# Tuning a nanobody against the glycine cleavage system H protein

The H protein is a small carrier that shuttles reaction intermediates between the enzymes of the glycine cleavage system. The site of interest combines an acidic patch with a short helix and neighboring stretches of strand and loop.

The target sequence: MKFTEEHEWLRAEDDVIVVGITEHATTQLGDIVFVELPEVGTTVVKDEEIVVIESVKAASDIMAPIDGEIVEVNTALTDNPGLANDDAIGDGWFFKIKPSDPSQMDGLMDEAAYNKLIS

The starting nanobody: QVQLQESGGGLVQAGGSLRLSCAASGSISRIYRMGWYRQAPGKQRELLASIISSGRTKYADSVKDRFTISRDNAKNTVYLQINSLKPEDTAVYYCNSRARIDGILTEHYWGQGTQVTVSS

The two are predicted to dock like this:
Amino acid sequence: MKFTEEHEWLRAEDDVIVVGITEHATTQLGDIVFVELPEVGTTVVKDEEIVVIESVKAASDIMAPIDGEIVEVNTALTDNPGLANDDAIGDGWFFKIKPSDPSQMDGLMDEAAYNKLIS
Amino acid sequence: QVQLQESGGGLVQAGGSLRLSCAASGSISRIYRMGWYRQAPGKQRELLASIISSGRTKYADSVKDRFTISRDNAKNTVYLQINSLKPEDTAVYYCNSRARIDGILTEHYWGQGTQVTVSS
């Protein structure tokens, strides 16, 4: 499992990467009330904003952590945005991306490095 | 904090052109997108064009044939070339930047706007 300084988590599943935000990120945001997900088939570049999150106290644009193509989105978040708070690293995932350059994963933090960032 | 200063607006006859400029200062290393919006009196502010740090651009369909966004990274400045102007392009034109502020949080910053008036 890999992480970004922007509090995204990345988990490999076959040839795609599942992406969500950490429990630390949900604490910064508070109760999430709206999630706008990208369209499946969209090609994205690293650091391009692709998800909009609104919470009771804040808003955020969530950036693509790597280059690739969006192949699936978690539509449960449209009906139940609070799932991102309730199960951030499990069922609260945001999207799946097929990387155009899988080596971009090598530059990301492991869990130990991420835990140092947030301590 | 990001500060944005627009310039280049003015009065122009229909069919004319203007080049708008937006200089960014302050915490500019956190900016991931800059863009141009406009707002006519009584209308909603509308996105015209935007550009990310890597250079990828987006345009509203209504202006994509007439407007061009570009940037000069050395000057931290974005430009909007606005051609074949029509009276309906009359509006205040605003520069916008989107920046990361703390952890996952982001924010929009706006300039004060520059008036473009197109006479027939």

Every structure and every shift in binding described here is a computed prediction, unchecked by experiment. Each candidate is compared with its parent, the leading design at that point. Numbering runs sequentially along each chain, not by an antibody scheme. Nanobody residues go by position, while names such as E48 always belong to the target.

## 1. What do leucine at 56 and proline at 104 do?

The substitutions are R to L at position 56, in CDR2, and I to P at position 104, in CDR3. The arginine forms a salt bridge with E48, leans on V45 and hydrogen-bonds to the T43 backbone. The isoleucine nestles among I21, A25, Q28, L29 and I62, its backbone bonding to Q28 and S60.

The candidate ranks lower, and the model cannot place it reliably. Leucine has no charge to offer E48, and proline has no backbone NH to donate, so either could be responsible.

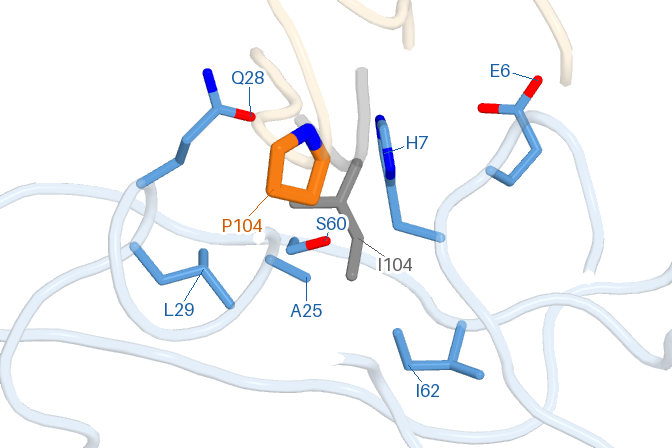
I to P at position 104 near A25, Q28, L29 and S60, with the old side chain gray, the new one orange and target residues blue. Dashes in these pictures mark polar contacts in a single prediction; the text goes by what most predictions agree on, which may be fewer bonds.

## 2. How do aromatic rings at 56, 104 and 105 fare?

This candidate takes R to Y at position 56, I to F at position 104 and L to F at position 105. The arginine pairs with E48, the isoleucine sits against the helix, and the leucine touches only L29.

Computed binding goes up, and this becomes the parent. The ring at 104 meets H7, H24, A25 and Q28 while the backbone bond to S60 survives, and the ring at 105 spans L29, K57 and A58. Tyrosine keeps only the V45 contact. Broader coverage by CDR3 plausibly outweighs the lost pairing with E48, though the substitutions cannot be separated.

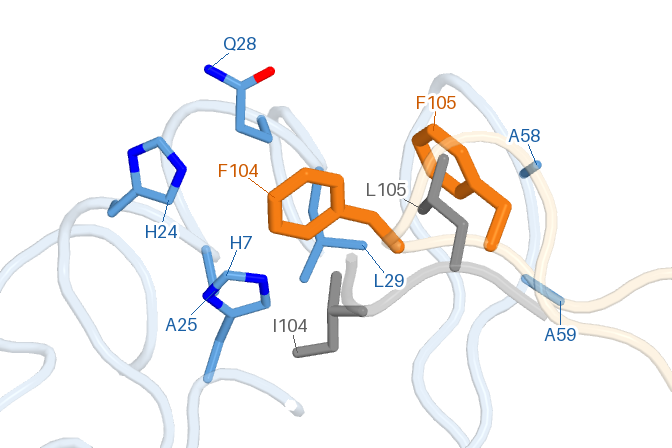
I to F at position 104 and L to F at position 105, with H7, H24, Q28, L29 and A58.

## 3. What if arginine and a ring trade places in CDR1?

Y to R at position 32 and R to F at position 33 come with F to Y at position 104. The old tyrosine touches D61 and M63, the arginine pairs with E49, and the phenylalanine lies along the helix.

The candidate ranks about level, so the parent stays. Position 32 keeps M63, position 33 only grazes E49, and the new tyrosine hydrogen-bonds to H24. Arginine 100 gains a salt bridge to D61 as arginine 98 loses one, so gains and losses may cancel.

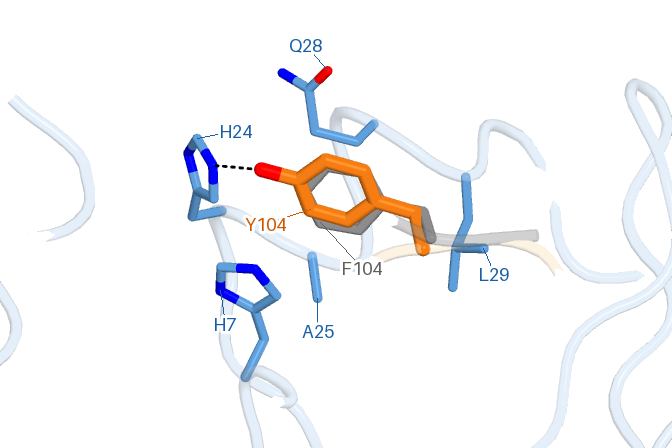
F to Y at position 104, beside H7, H24, A25 and Q28.

## 4. How does CDR3 respond to proline and tyrosine?

The substitutions are F to P at position 104 and F to Y at position 105. Between them, the old rings cover the helix, H7, K57 and A58.

This one scores far below the parent, with no dependable binding geometry. Proline removes a broad ring and constrains the backbone near S60, which is a likely cost, though the tyrosine may contribute.

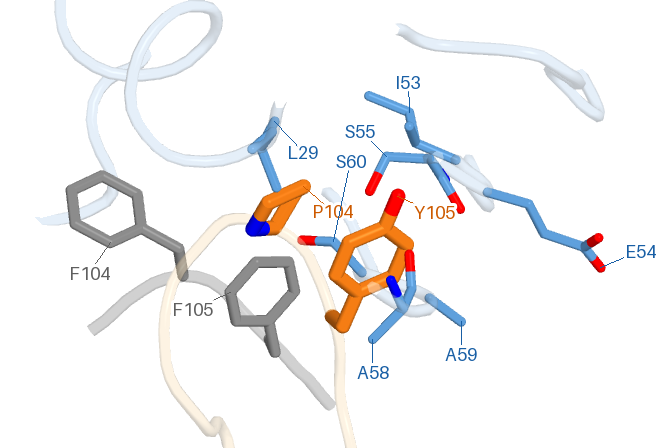
F to P at position 104 and F to Y at position 105, overlaid on the parent's pose near L29, A58 and S60.

## 5. What comes of less polar side chains at 32 and 98?

Here the changes are Y to F at position 32 and R to I at position 98, in CDR3. The tyrosine hydrogen-bonds to D61 and touches M63, while the arginine forms salt bridges with E49 and D61.

By the model, the candidate is more likely to bind, and both substitutions carry forward. Phenylalanine contacts E6, D47 and M63, and isoleucine rests against E49. Arginines 30 and 33 pick up salt bridges to D47 and E48, respectively, so a resettling of CDR1 may repay the lost polar bonds.

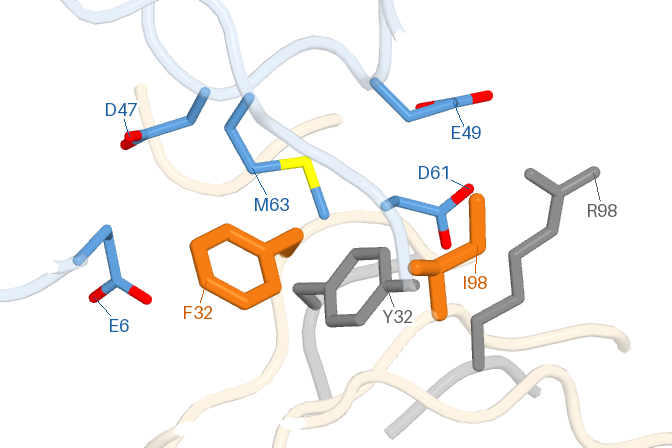
Y to F at position 32 and R to I at position 98, with E6, D47, E49, D61 and M63.

## 6. What follows from more polar residues at 54, 56 and 105?

The candidate combines S to K at position 54, Y to S at position 56 and F to Y at position 105. The serine skims V45 and K46, the tyrosine leans on V45, and the phenylalanine covers L29, K57 and A58.

Computed binding drops sharply, and no trustworthy pose emerges. Lysine near K46 could be repelled, serine offers V45 little surface, and the hydroxyl at 105 may sit poorly among nonpolar neighbors.

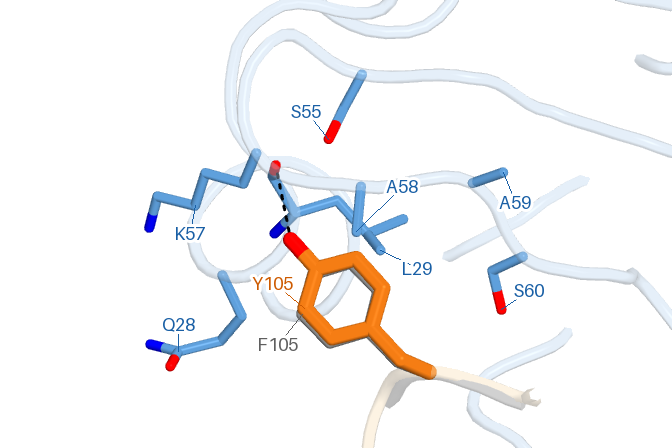
F to Y at position 105, beside L29, K57 and A58.

## 7. What about tyrosine at 33, histidine at 56 and serine at 105?

The substitutions are R to Y at position 33, Y to H at position 56 and F to S at position 105. The outgoing residues contact E48 and E49, V45, and the L29 patch, respectively.

The candidate ranks far lower and cannot be placed with confidence. Giving up a positive charge and a large hydrophobic ring together probably weakens both the acidic and the nonpolar parts of the interface.

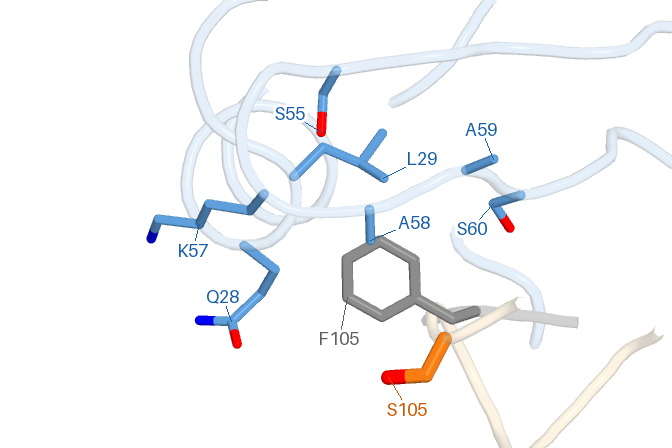
F to S at position 105, with L29, K57 and A58.

## 8. What does trimming three side chains do?

This time it is F to V at position 32, Y to F at position 56 and I to V at position 98. Position 32 touches E6, D47 and M63, position 56 touches V45, and position 98 touches E49.

The model finds binding much less likely and settles on no clear pose. The valines may fall short of M63 and E49, while the effect of the missing hydroxyl is unknown.

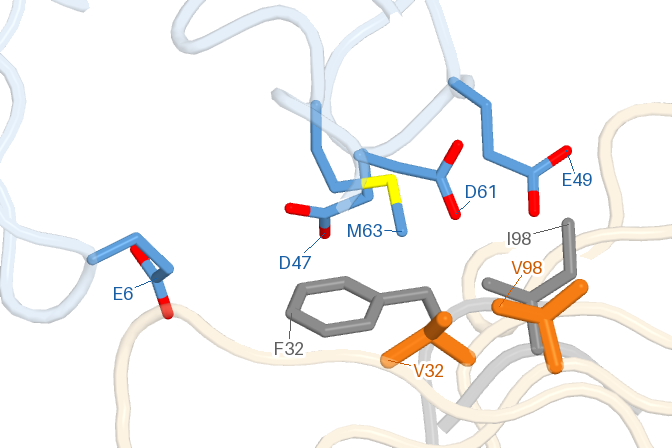
I to V at position 98 and F to V at position 32, near E49, D61 and M63.

## 9. How do new charges in CDR3 fare?

I to K at position 98 and G to D at position 103 join S to A at position 54. The isoleucine rests on E49, the glycine brushes H7, and the serine skims V45 and K46.

This candidate scores above the parent and replaces it. Lysine forms a salt bridge with E49, aspartate still only brushes H7, and alanine makes no lasting contact. Arginine 100 and threonine 106 regain hydrogen bonds to the backbone of D61 and A59, respectively. The new charge pair is a plausible contributor, but it is not isolated, and the earlier gain with isoleucine shows that charge at 98 is not essential.

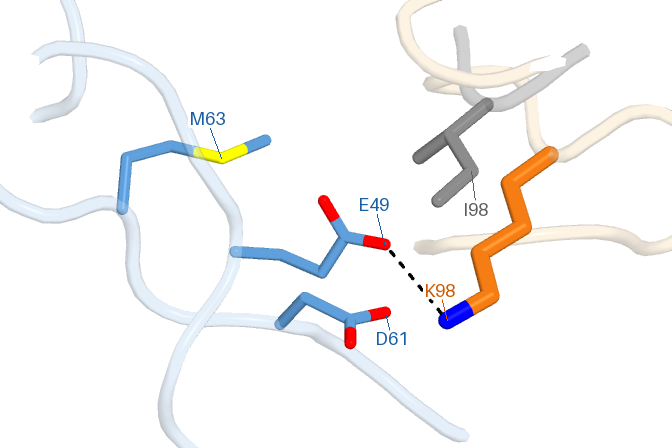
I to K at position 98, with E49, D61 and M63.

## 10. What do aliphatic residues in CDR1 do alongside tyrosine at 105?

The changes are F to L at position 32, R to I at position 33 and F to Y at position 105. In the parent, these positions meet E49 and M63, E48 and E49, and the L29 patch, respectively.

Computed binding falls steeply, leaving the pose uncertain. Isoleucine cannot pair with the glutamates. Tyrosine at 105 has also accompanied a large drop each time it has appeared, though never alone.

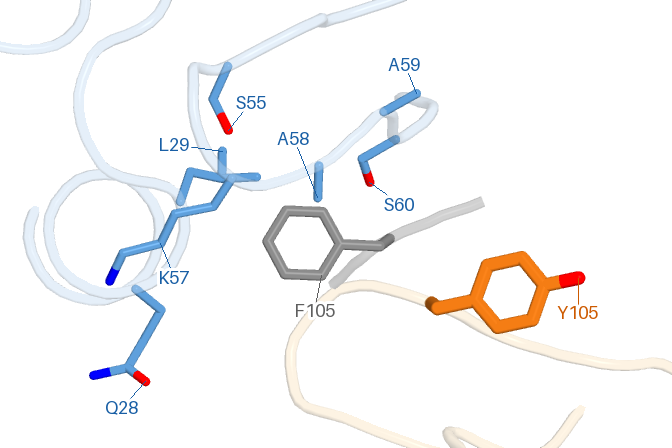
F to Y at position 105, near L29, S55, K57 and A58.

## 11. What happens with serine at 58, glutamate at 105 and histidine at 106?

The candidate carries K to S at position 58, F to E at position 105 and T to H at position 106. The lysine pairs with E48 and the phenylalanine covers L29. The threonine lies against S60 and D61, hydrogen-bonding to A59 and D61.

It ranks far below the parent, without a credible docked arrangement. A salt bridge is removed, a charge replaces a hydrophobic ring, and histidine may crowd the strand, so the cause could be shared.

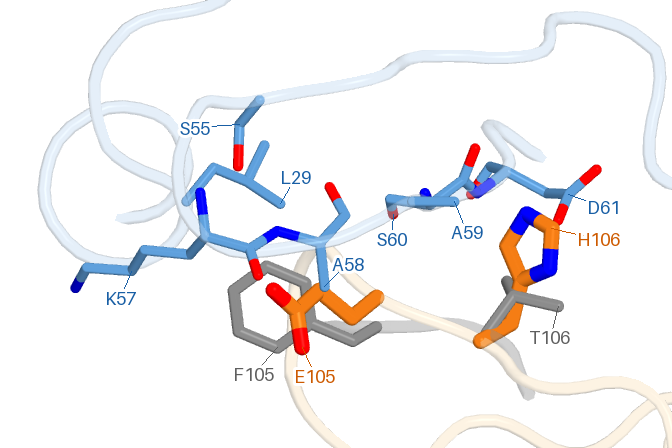
T to H at position 106 and F to E at position 105, overlaid on the parent's pose by L29, A59, S60 and D61.

## 12. How do histidine, tryptophan and tyrosine combine?

The substitutions are R to H at position 33, Y to W at position 56 and F to Y at position 104. The old residues engage E48 and E49, V45, and the helix, respectively.

Binding becomes much less likely by the model, which offers no reliable pose. Tyrosine at 104 was tolerated in candidate 3, so suspicion leans toward the mostly uncharged histidine or the bulky tryptophan.

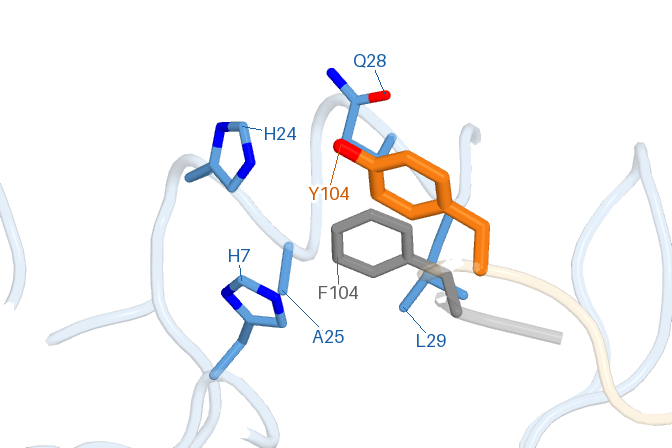
F to Y at position 104, overlaid on the parent's pose beside H7, H24 and Q28.

## 13. What if rings arrive at 52 and 98 and one leaves 104?

Here I to Y at position 52 comes with K to H at position 98 and F to L at position 104. The isoleucine touches E48, the lysine pairs with E49, and the phenylalanine reaches from H7 to Q28.

The candidate scores far lower, and its placement is unresolved. Tyrosine may crowd E48, histidine is a poor stand-in for lysine's charge, and leucine likely covers less of the helix.

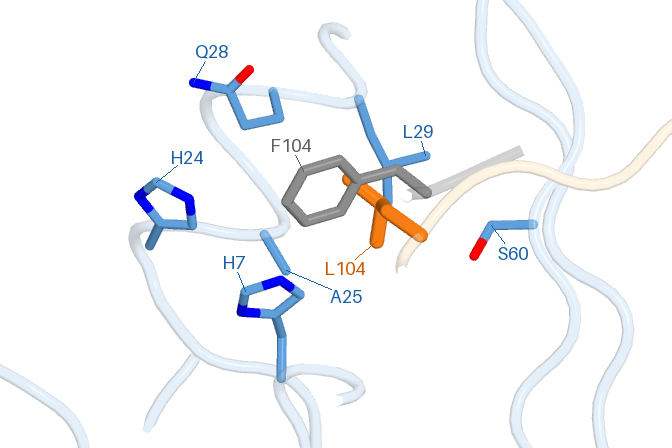
F to L at position 104, with H7, H24, A25 and Q28.

## 14. What do smaller residues at 32 and 33 do?

Only CDR1 changes, with F to L at position 32 and R to G at position 33. The ring contacts E49 and M63, and the arginine bridges to E48 and E49.

Computed binding goes down a long way, with no convincing pose. This pair of positions evidently matters. Since candidate 3 tolerated losing the arginine at 33, lost bulk or added flexibility may count alongside charge.

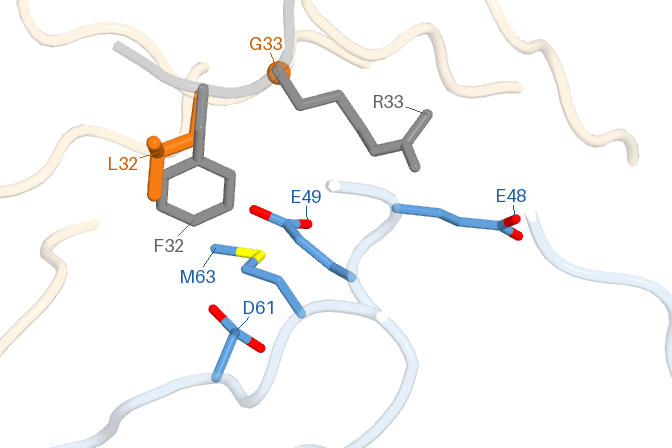
F to L at position 32 and R to G at position 33, near E48, E49 and M63.

## 15. How does tryptophan at 106 pair with histidine at 33?

The substitutions are R to H at position 33 and T to W at position 106. The arginine holds E48 and E49, while the threonine bonds to A59 and D61.

The ranking falls far below the parent's, and the model cannot dock the candidate reliably. Tryptophan lacks threonine's hydroxyl and may be too large beside the strand, though the histidine could equally be responsible.

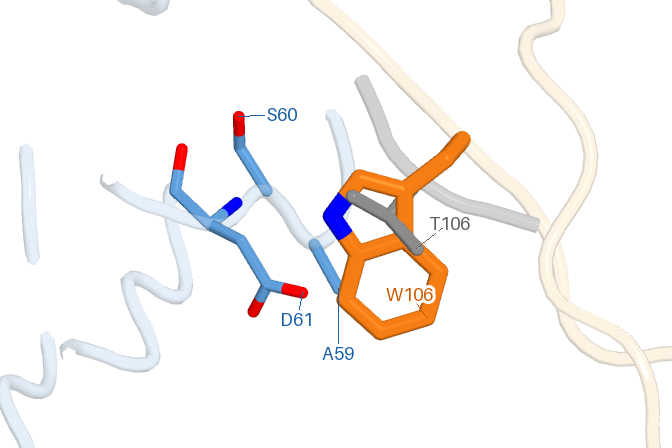
T to W at position 106, with A59, S60 and D61.

## 16. What do two conservative swaps and a proline do?

This candidate has F to Y at position 32, I to L at position 52 and F to P at position 105. The outgoing residues touch E49 and M63, E48, and the L29 patch, respectively.

It is much less likely to bind, by the model, and has no settled pose. Earlier parents carried tyrosine at 32, so proline is the stronger suspect: it removes a ring and may distort CDR3.

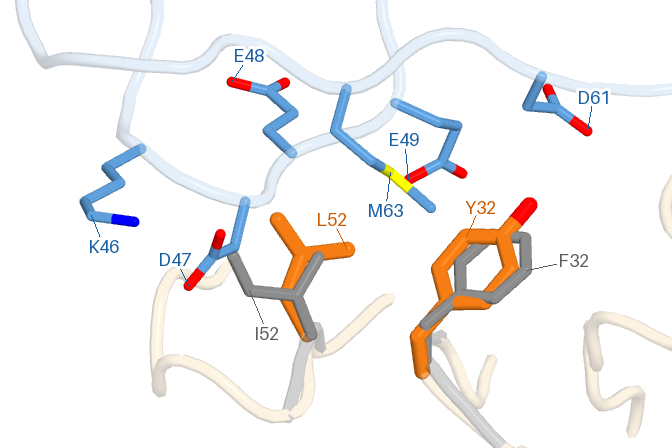
F to Y at position 32 and I to L at position 52, overlaid on the parent's pose near E48, E49 and M63.

## 17. What happens when 56 reverts and 102 lengthens?

The substitutions are Y to R at position 56 and D to E at position 102. The tyrosine touches only V45, and the aspartate has no lasting target contact.

The candidate ranks higher and becomes the parent. Arginine keeps V45 while recovering the E48 salt bridge and the hydrogen bond to the T43 backbone, and lysine 98 now also pairs with D61. The glutamate stays unengaged, so arginine is the likelier source of the gain.

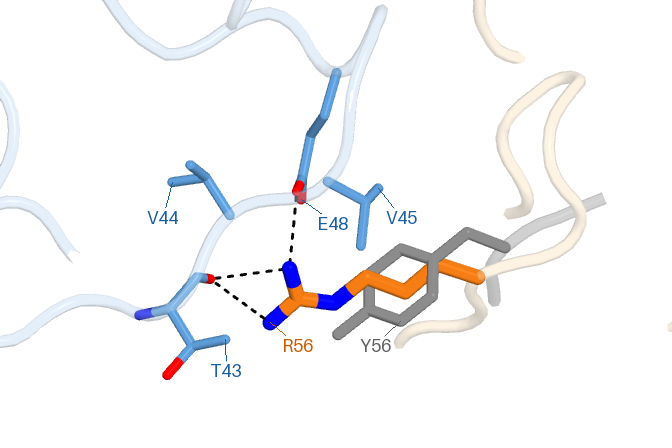
Y to R at position 56, with T43, V45 and E48.

## 18. How do asparagine at 103 and serine at 105 fare?

D to N at position 103 accompanies F to S at position 105. The aspartate brushes E6 and H7, and the phenylalanine covers L29, K57 and A58.

Computed binding goes down. Asparagine contacts Q28, but serine only grazes A58, A59 and S60. The ring at 104 shifts toward I21 and away from H24 and Q28, suggesting that a large neighbor helps position it.

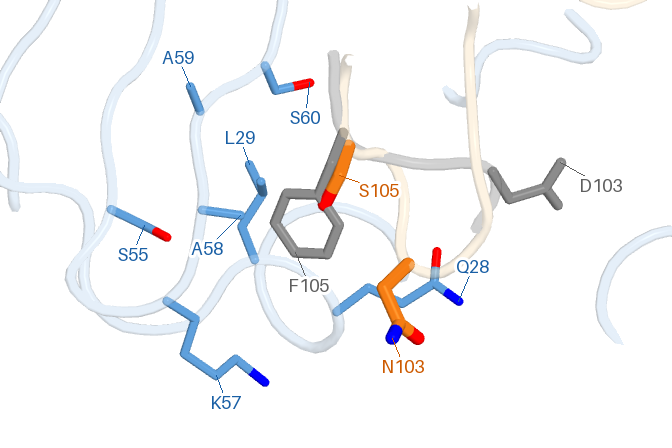
F to S at position 105 and D to N at position 103, near Q28, L29, A58 and S60.

## 19. What does removing charges at 30, 58 and 103 do?

The changes are R to Y at position 30, K to N at position 58 and D to N at position 103. The arginine pairs with E6, the lysine pairs with E48, and the aspartate brushes E6 and H7.

The candidate scores far below the parent. Tyrosine just grazes D47, position 58 disengages, and position 103 keeps its light contacts. Arginine 33 also loses E48, and phenylalanine 104 loses L29. The missing salt bridges are the likeliest explanation.

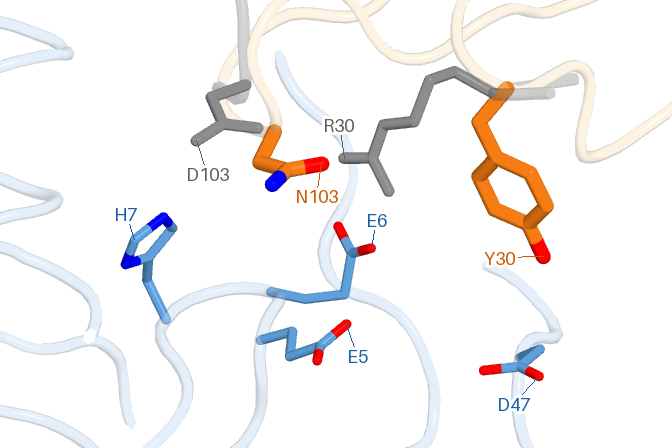
D to N at position 103 and R to Y at position 30, with E6, H7 and D47.

## What does this target want from a binder?

Candidate 17 is the best design overall, ranking far above the start with a confidently predicted interface. It differs from the start by phenylalanine at 32, 104 and 105, alanine at 54, lysine at 98, glutamate at 102 and aspartate at 103.

Its sequence: QVQLQESGGGLVQAGGSLRLSCAASGSISRIFRMGWYRQAPGKQRELLASIISAGRTKYADSVKDRFTISRDNAKNTVYLQINSLKPEDTAVYYCNSKARIEDFFTEHYWGQGTQVTVSS

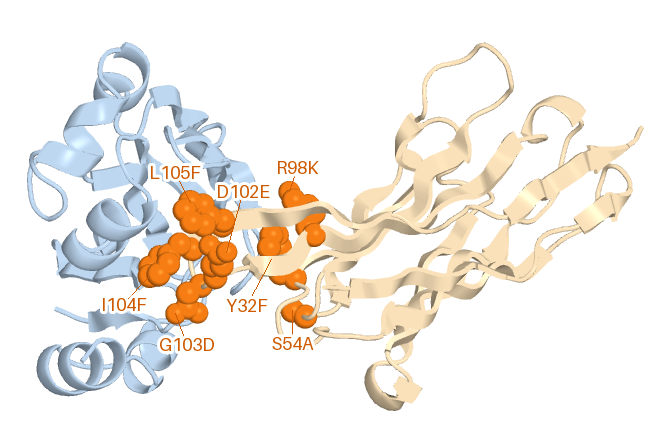
The final complex, with the target pale blue, the nanobody pale orange and side chains that differ from the start as orange spheres.

The predictions favor long, positive side chains facing the acidic residues: arginines 30 and 100 at E6, arginine 33 at E48 and E49, arginine 56 and lysine 58 at E48, and lysine 98 at E49 and D61.

They also favor phenylalanine at 104 against H7 and the helix, at 105 over L29, K57 and A58, and at 32 beside M63. Isoleucine 52 rests on E48, and a compact threonine at 106 bonds to the strand from A59 to D61. Positions 54, 102 and 103 make little direct contact.

Most substitutions were tested in groups, so the warnings are tentative. The predictions argue against proline at 104 or 105, polar residues at 105, bulky rings at 106, shrinking 32 and 33, and stripping positive charge from the face that meets E6, E48 and E49.